A binder for this site must cover a loop whose small residues and polar backbone lie among charges of both signs, with helices and a partly hydrophobic strand surface alongside. Burying such a mixture means replacing water with suitable partners. The target is an HTH gntR-type domain-containing protein from Streptomycetaceae, and the binder is an antibody Fv. All complexes here are modeled, and all binding outcomes are predicted from them rather than measured.

Target sequence: MNIDRSVPVWPQVADELRRRLDAGRYAAGERFPGTVDIAAEFKVSQSTAQKAVVALRKEGLLYTVLGQGSFVAEK

Starting Fv: VH: QVQLVQSGAEVKKPGASVKVSCKASGYTFIIPAIHWVRQAPGQGLEWMGYIGIHKAITKYNEKFRGKATMTSDTSASTAYMELSSLRSDDTAVYYCARHDKGDYAFQYWGQGTTVTVSS VL: DIVMTQSPSTLSASVGDRVTITCKASQDIEKVLAWYQQKPGKAPKLLISDASKLQSGVPSRFSGSGSGTEFTLTISSLQPDDFATYFCQQTYKAPRTFGQGTKLEIK

Numbering is sequential along each chain. H: and L: mark the binder's heavy and light chains, and unprefixed residues belong to the target. Each mutant is compared with the parent, the best design so far.

## Mutant 1: H:p.Ile31Phe

In CDR-H1, H:Ile31 rests against Gln68. Our model estimates that phenylalanine here leaves binding about the same, so the parent stays. The ring reaches Val65 and Phe71 as well as Gln68, but the broader contact brings no clear gain.

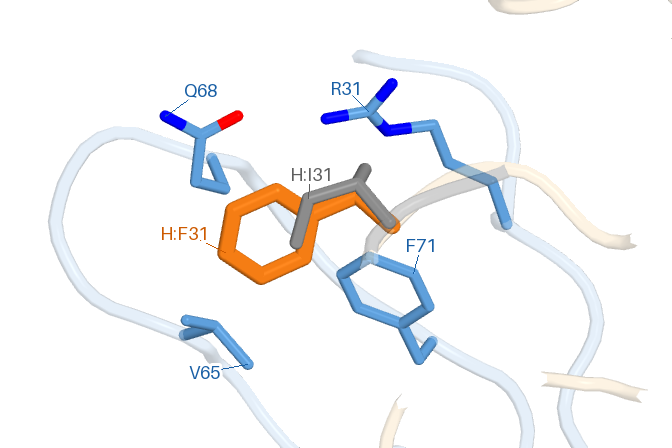
H:p.Ile31Phe, with the old side chain in gray, the new one in orange, and target Arg31, Val65, Gln68 and Phe71 in blue. In every panel, a dashed line is a polar contact in that particular model; the text counts only contacts that most of the models share.

## Mutant 2: L:p.Thr91Tyr

L:Thr91, in CDR-L3, has no consistent target contact. The predicted verdict on tyrosine is much worse binding, and threonine stays. The mutant cannot be placed reliably on the target, and the parent's contacts do not explain why.

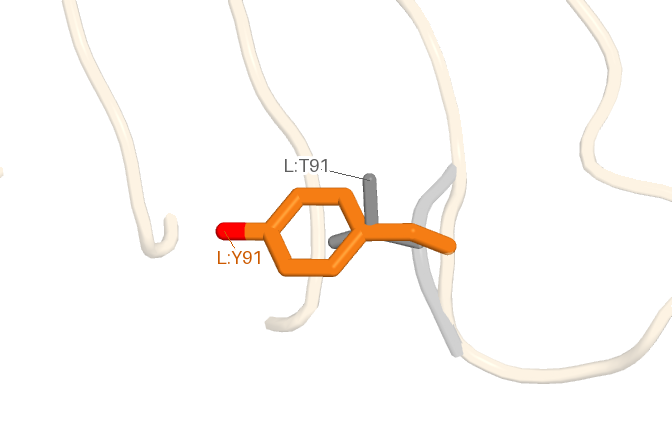
L:p.Thr91Tyr overlaid on the parent's pose, with no target residue near enough to draw.

## Mutant 3: H:p.Lys55Asp

H:Lys55, in CDR-H2, lies against Tyr63. If aspartate is engineered here, the target is expected to find the Fv a far looser partner, so lysine stays. No dependable binding mode emerges. Aspartate may be too short to cover the ring, and its charge may repel nearby Glu74.

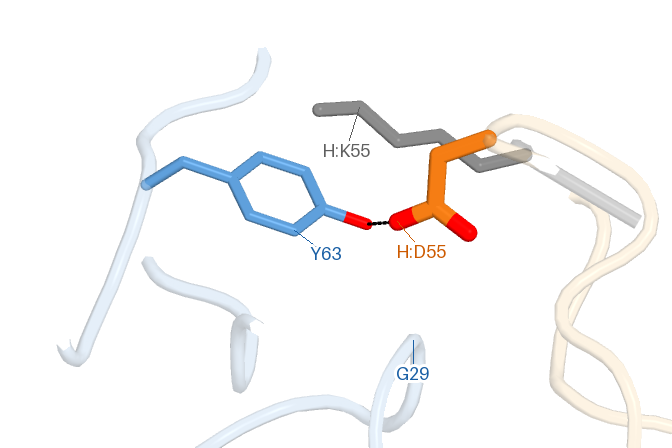
H:p.Lys55Asp with target Gly29 and Tyr63.

## Mutant 4: H:p.Gly52Thr

H:Gly52, also in CDR-H2, just grazes Gly29. Threonine is predicted to be strongly unfavorable for binding and is dropped. The complex becomes uncertain, perhaps because a branched side chain cannot fit where the two loops approach.

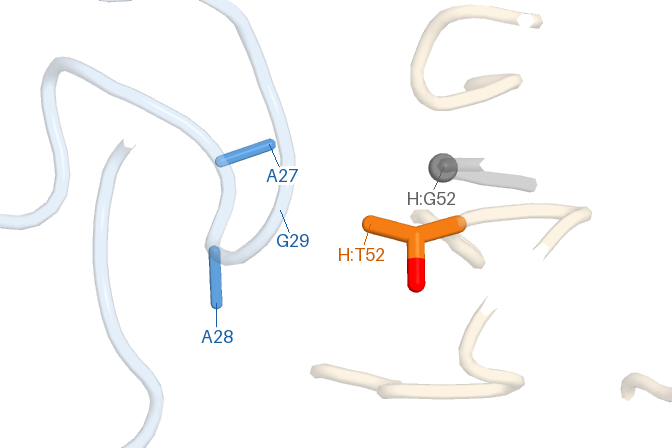
H:p.Gly52Thr beside target Ala27, Ala28 and Gly29.

## Mutant 5: H:p.Ile31Val

This mutation trims one carbon from H:Ile31, the neighbor of Gln68. The computed change in binding is essentially none, and the parent stands. Valine still meets Gln68, suggesting that the extra carbon contributes little.

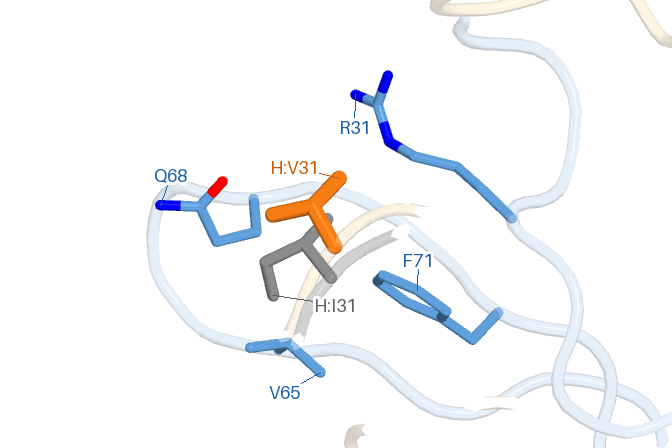
H:p.Ile31Val with target Arg31, Val65, Gln68 and Phe71.

## Mutant 6: H:p.Ile57Leu

H:Ile57, in CDR-H2, nestles against Ala28, Gly29 and Glu74. The change to leucine seems to hurt predicted binding badly and is not kept. The model finds no convincing arrangement. Since the two residues are isomers, the position of the branch probably matters.

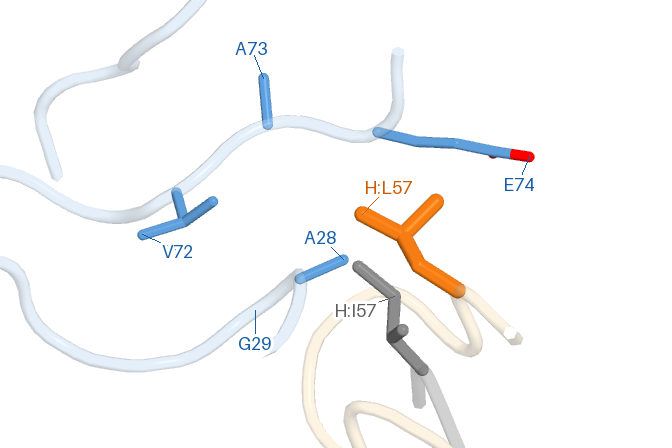
H:p.Ile57Leu among target Ala28, Gly29, Val72, Ala73 and Glu74.

## Mutant 7: H:p.Gly52Leu

Leucine replaces the glycine that skims Gly29. Our model estimates that this greatly diminishes binding, so glycine remains. No trustworthy contacts can be assigned. With both a polar and a hydrophobic replacement disfavored, the likely constraint is space, or a backbone conformation that suits glycine.

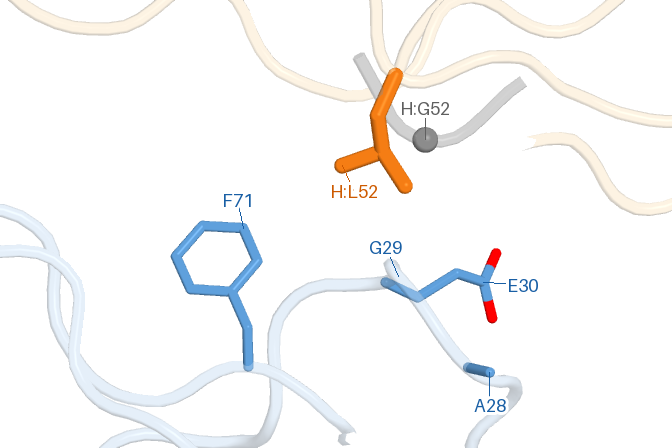
H:p.Gly52Leu overlaid on the parent's pose, with target Ala28, Gly29, Glu30 and Phe71.

## Mutant 8: H:p.Gly102Thr

H:Gly102, in CDR-H3, makes only glancing contact with Asp37. The predicted verdict on threonine is improved binding, and this mutant becomes the parent. H:Thr102 settles against Arg31 and Pro33, plausibly filling space that glycine leaves empty. Elsewhere, H:Tyr50 gains packing with Ala28, and L:Glu30 is no longer close to the like-charged Glu16, which may also help.

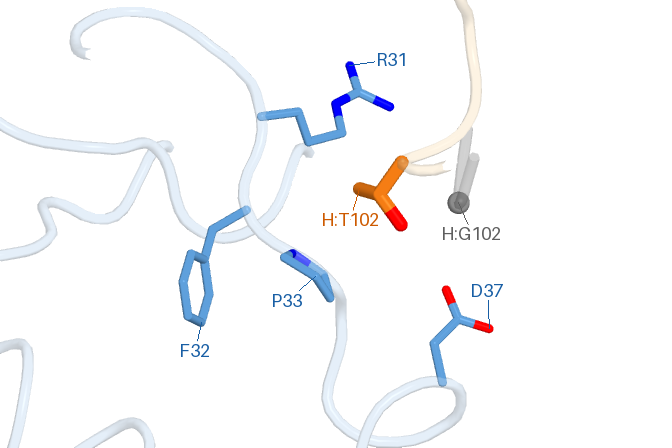
H:p.Gly102Thr with target Arg31, Phe32, Pro33 and Asp37.

## Mutant 9: L:p.Arg96Glu

L:Arg96, in CDR-L3, hydrogen-bonds to the Arg25 backbone and forms a salt bridge with target Glu30. With glutamate here, the Fv is expected to be a far looser partner, so arginine stays. The mutant's placement is unresolved. Glutamate cannot donate that hydrogen bond and would face another acid, which probably explains the loss.

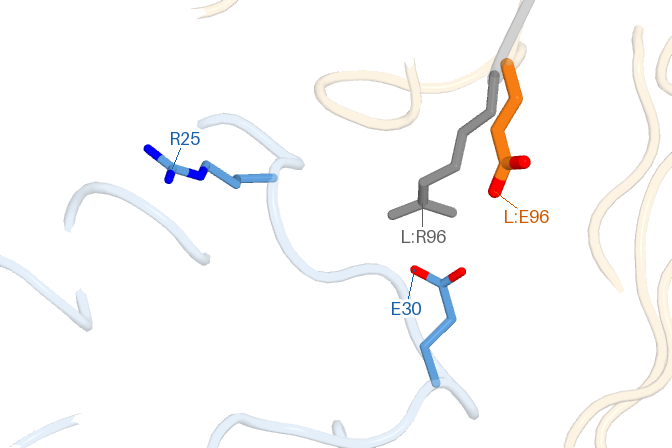
L:p.Arg96Glu overlaid on the parent's pose, with target Arg25 and Glu30.

## Mutant 10: H:p.Thr102Ile

H:Thr102 touches Arg31 and Pro33. Isoleucine is predicted to be roughly neutral for binding, and threonine is retained. The new side chain keeps Pro33 and trades Arg31 for Asp37, while H:Pro32 gains contact with Phe71 and H:Tyr104 loses contact with Glu30. These exchanges may cancel, and the threonine hydroxyl appears dispensable.

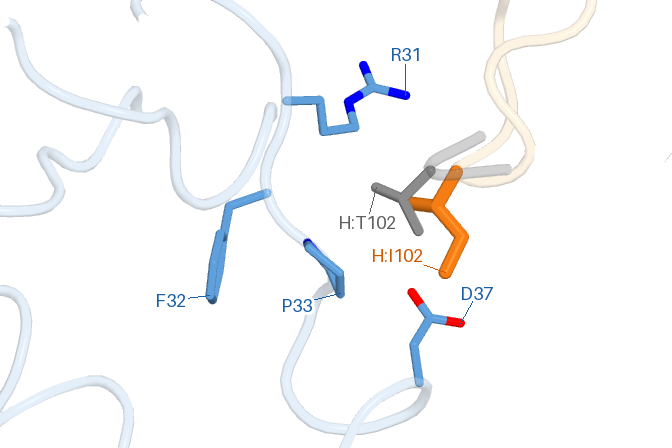
H:p.Thr102Ile with target Arg31, Phe32, Pro33 and Asp37.

## Mutant 11: H:p.Lys55Arg

Arginine replaces the lysine lying against Tyr63. The computed change in binding is negligible, and the parent stands. Arginine preserves that contact, and H:His35 gains a hydrogen bond to Glu30. Taken with the aspartate result, this suggests that length, positive charge or both matter here.

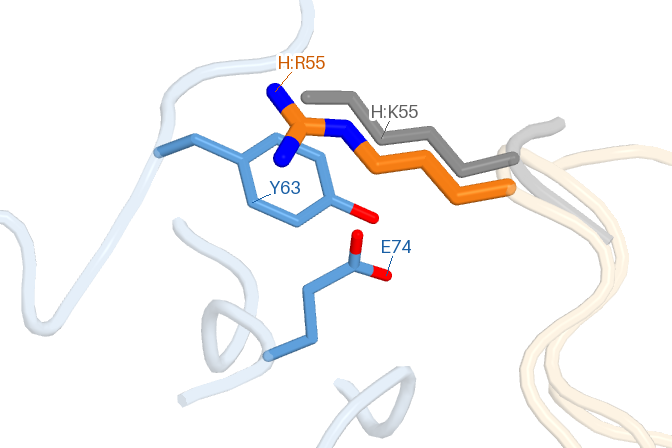
H:p.Lys55Arg near target Tyr63 and Glu74.

## Mutant 12: H:p.Ile57Lys

This mutation puts a flexible cation where H:Ile57 meets Ala28, Gly29 and Glu74. It seems to hurt predicted binding severely, so isoleucine stays. No reliable complex results, despite the possibility of pairing with Glu74. As with leucine, losing isoleucine's β-branched shape is a likely cause.

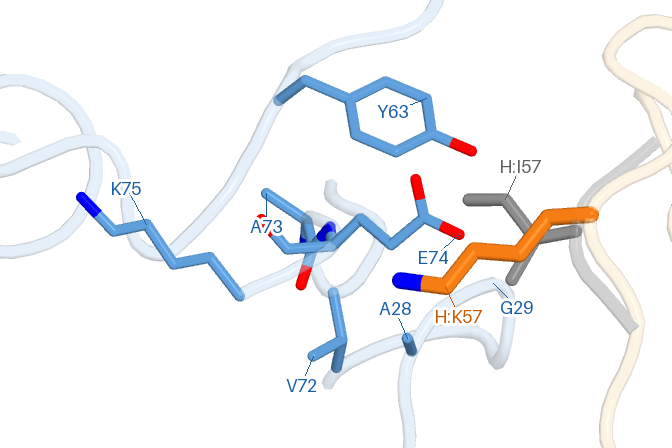
H:p.Ile57Lys overlaid on the parent's pose, with target residues including Ala28, Gly29, Tyr63 and Glu74.

## Mutant 13: H:p.Ile31Phe

In the parent carrying H:Thr102, H:Ile31 has no persistent target contact. Our model estimates that phenylalanine boosts binding, and this mutant becomes the parent.

The Fv shifts on the target. H:Phe31 lies against Arg31, Gln68 and Phe71 and makes a main-chain hydrogen bond with Arg31. The H:Ala33 backbone gains a hydrogen bond to Glu30, while H:His54 gains one to Tyr63 and another, backbone to backbone, with Gly29. In exchange, H:Tyr50 loses packing with Ala28 and Glu30, and H:Thr102 leaves Arg31. The same mutation is neutral in mutant 1, so its benefit appears to depend on H:Thr102, perhaps because together they favor the shifted pose.

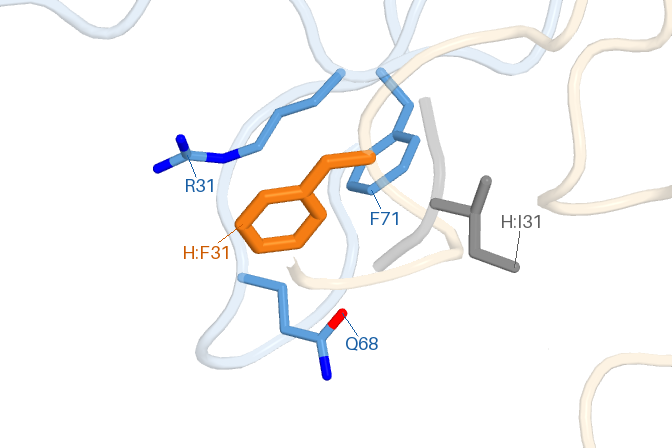
H:p.Ile31Phe with the previous parent overlaid on the new pose, beside target Arg31, Gln68 and Phe71.

## Mutant 14: L:p.Thr91Trp

L:Thr91 now just brushes Arg25. The predicted verdict on tryptophan is greatly improved binding, and the mutation is carried forward. L:Trp91 rests on Arg25 and hydrogen-bonds to its backbone. H:Thr102 gains packing with Pro33 and Asp37, and L:Lys93 with Ala23, while H:Ile57 loses Gly29.

The indole probably suits this spot because it combines a broad face with a hydrogen-bond donor. Tyrosine in mutant 2 sits in a different parent, so we cannot separate ring chemistry from background.

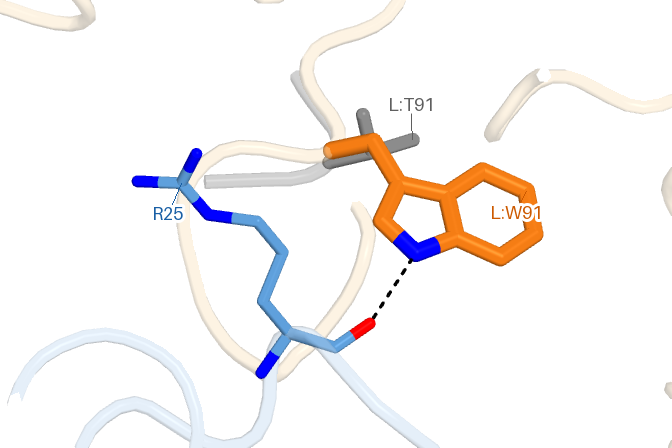
L:p.Thr91Trp beside target Arg25.

## Mutant 15: H:p.His54Leu

H:His54, in CDR-H2, hydrogen-bonds with Gly29 and Tyr63 and fits against Tyr63, Val65 and Phe71. If leucine is introduced, the Fv is expected to be a much looser partner, so histidine stays. Leucine still touches Tyr63 and Phe71 but loses Val65 and both hydrogen bonds. Hydrophobic contact alone apparently cannot replace them.

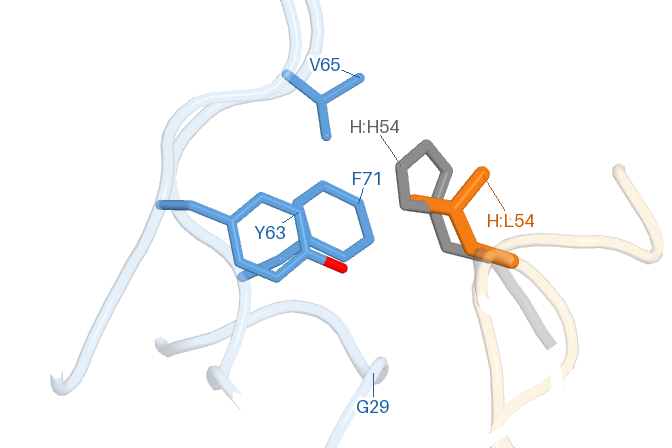
H:p.His54Leu with target Gly29, Tyr63, Val65 and Phe71.

## What the predictions favor

The best-ranked design is mutant 14, which combines H:p.Ile31Phe, H:p.Gly102Thr and L:p.Thr91Trp. It is predicted to bind far better than the starting Fv, and its interface is modeled with confidence.

Final Fv: VH: QVQLVQSGAEVKKPGASVKVSCKASGYTFIFPAIHWVRQAPGQGLEWMGYIGIHKAITKYNEKFRGKATMTSDTSASTAYMELSSLRSDDTAVYYCARHDKTDYAFQYWGQGTTVTVSS VL: DIVMTQSPSTLSASVGDRVTITCKASQDIEKVLAWYQQKPGKAPKLLISDASKLQSGVPSRFSGSGSGTEFTLTISSLQPDDFATYFCQQWYKAPRTFGQGTKLEIK

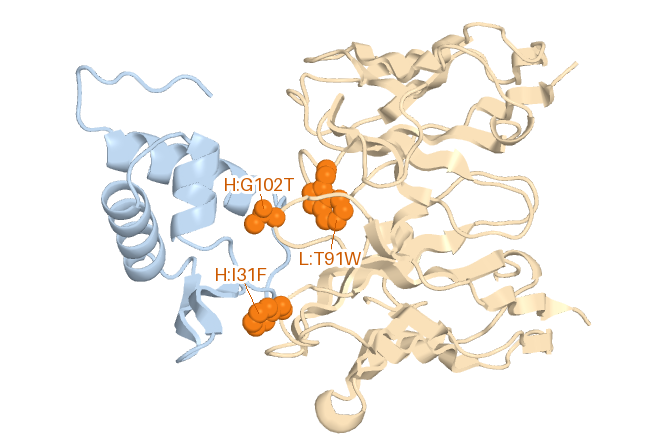
The whole final complex, with the target in pale blue, the binder in pale orange and the side chains that differ from the start as orange spheres.

The predictions favor a binder that hydrogen-bonds along the target's backbone from Ala23 to Arg31 while covering Tyr63, Val65 and Phe71 on the strands. In the light chain, that means tryptophan at L:91 and arginine at L:96, both engaging Arg25. In CDR-H2, it means glycine at H:52, histidine at H:54, lysine or arginine at H:55, and isoleucine at H:57. A β-branched residue suits H:102, and with threonine there, phenylalanine is preferred at H:31. H:Tyr50, H:His99, H:Tyr104 and L:Tyr92 also line the interface, though no mutant tests them.

The predictions argue against acids at H:55 or L:96, added bulk at H:52, leucine at H:54, and leucine or lysine at H:57. Aromatic residues at H:31 and L:91 are best judged in the parent that will carry them.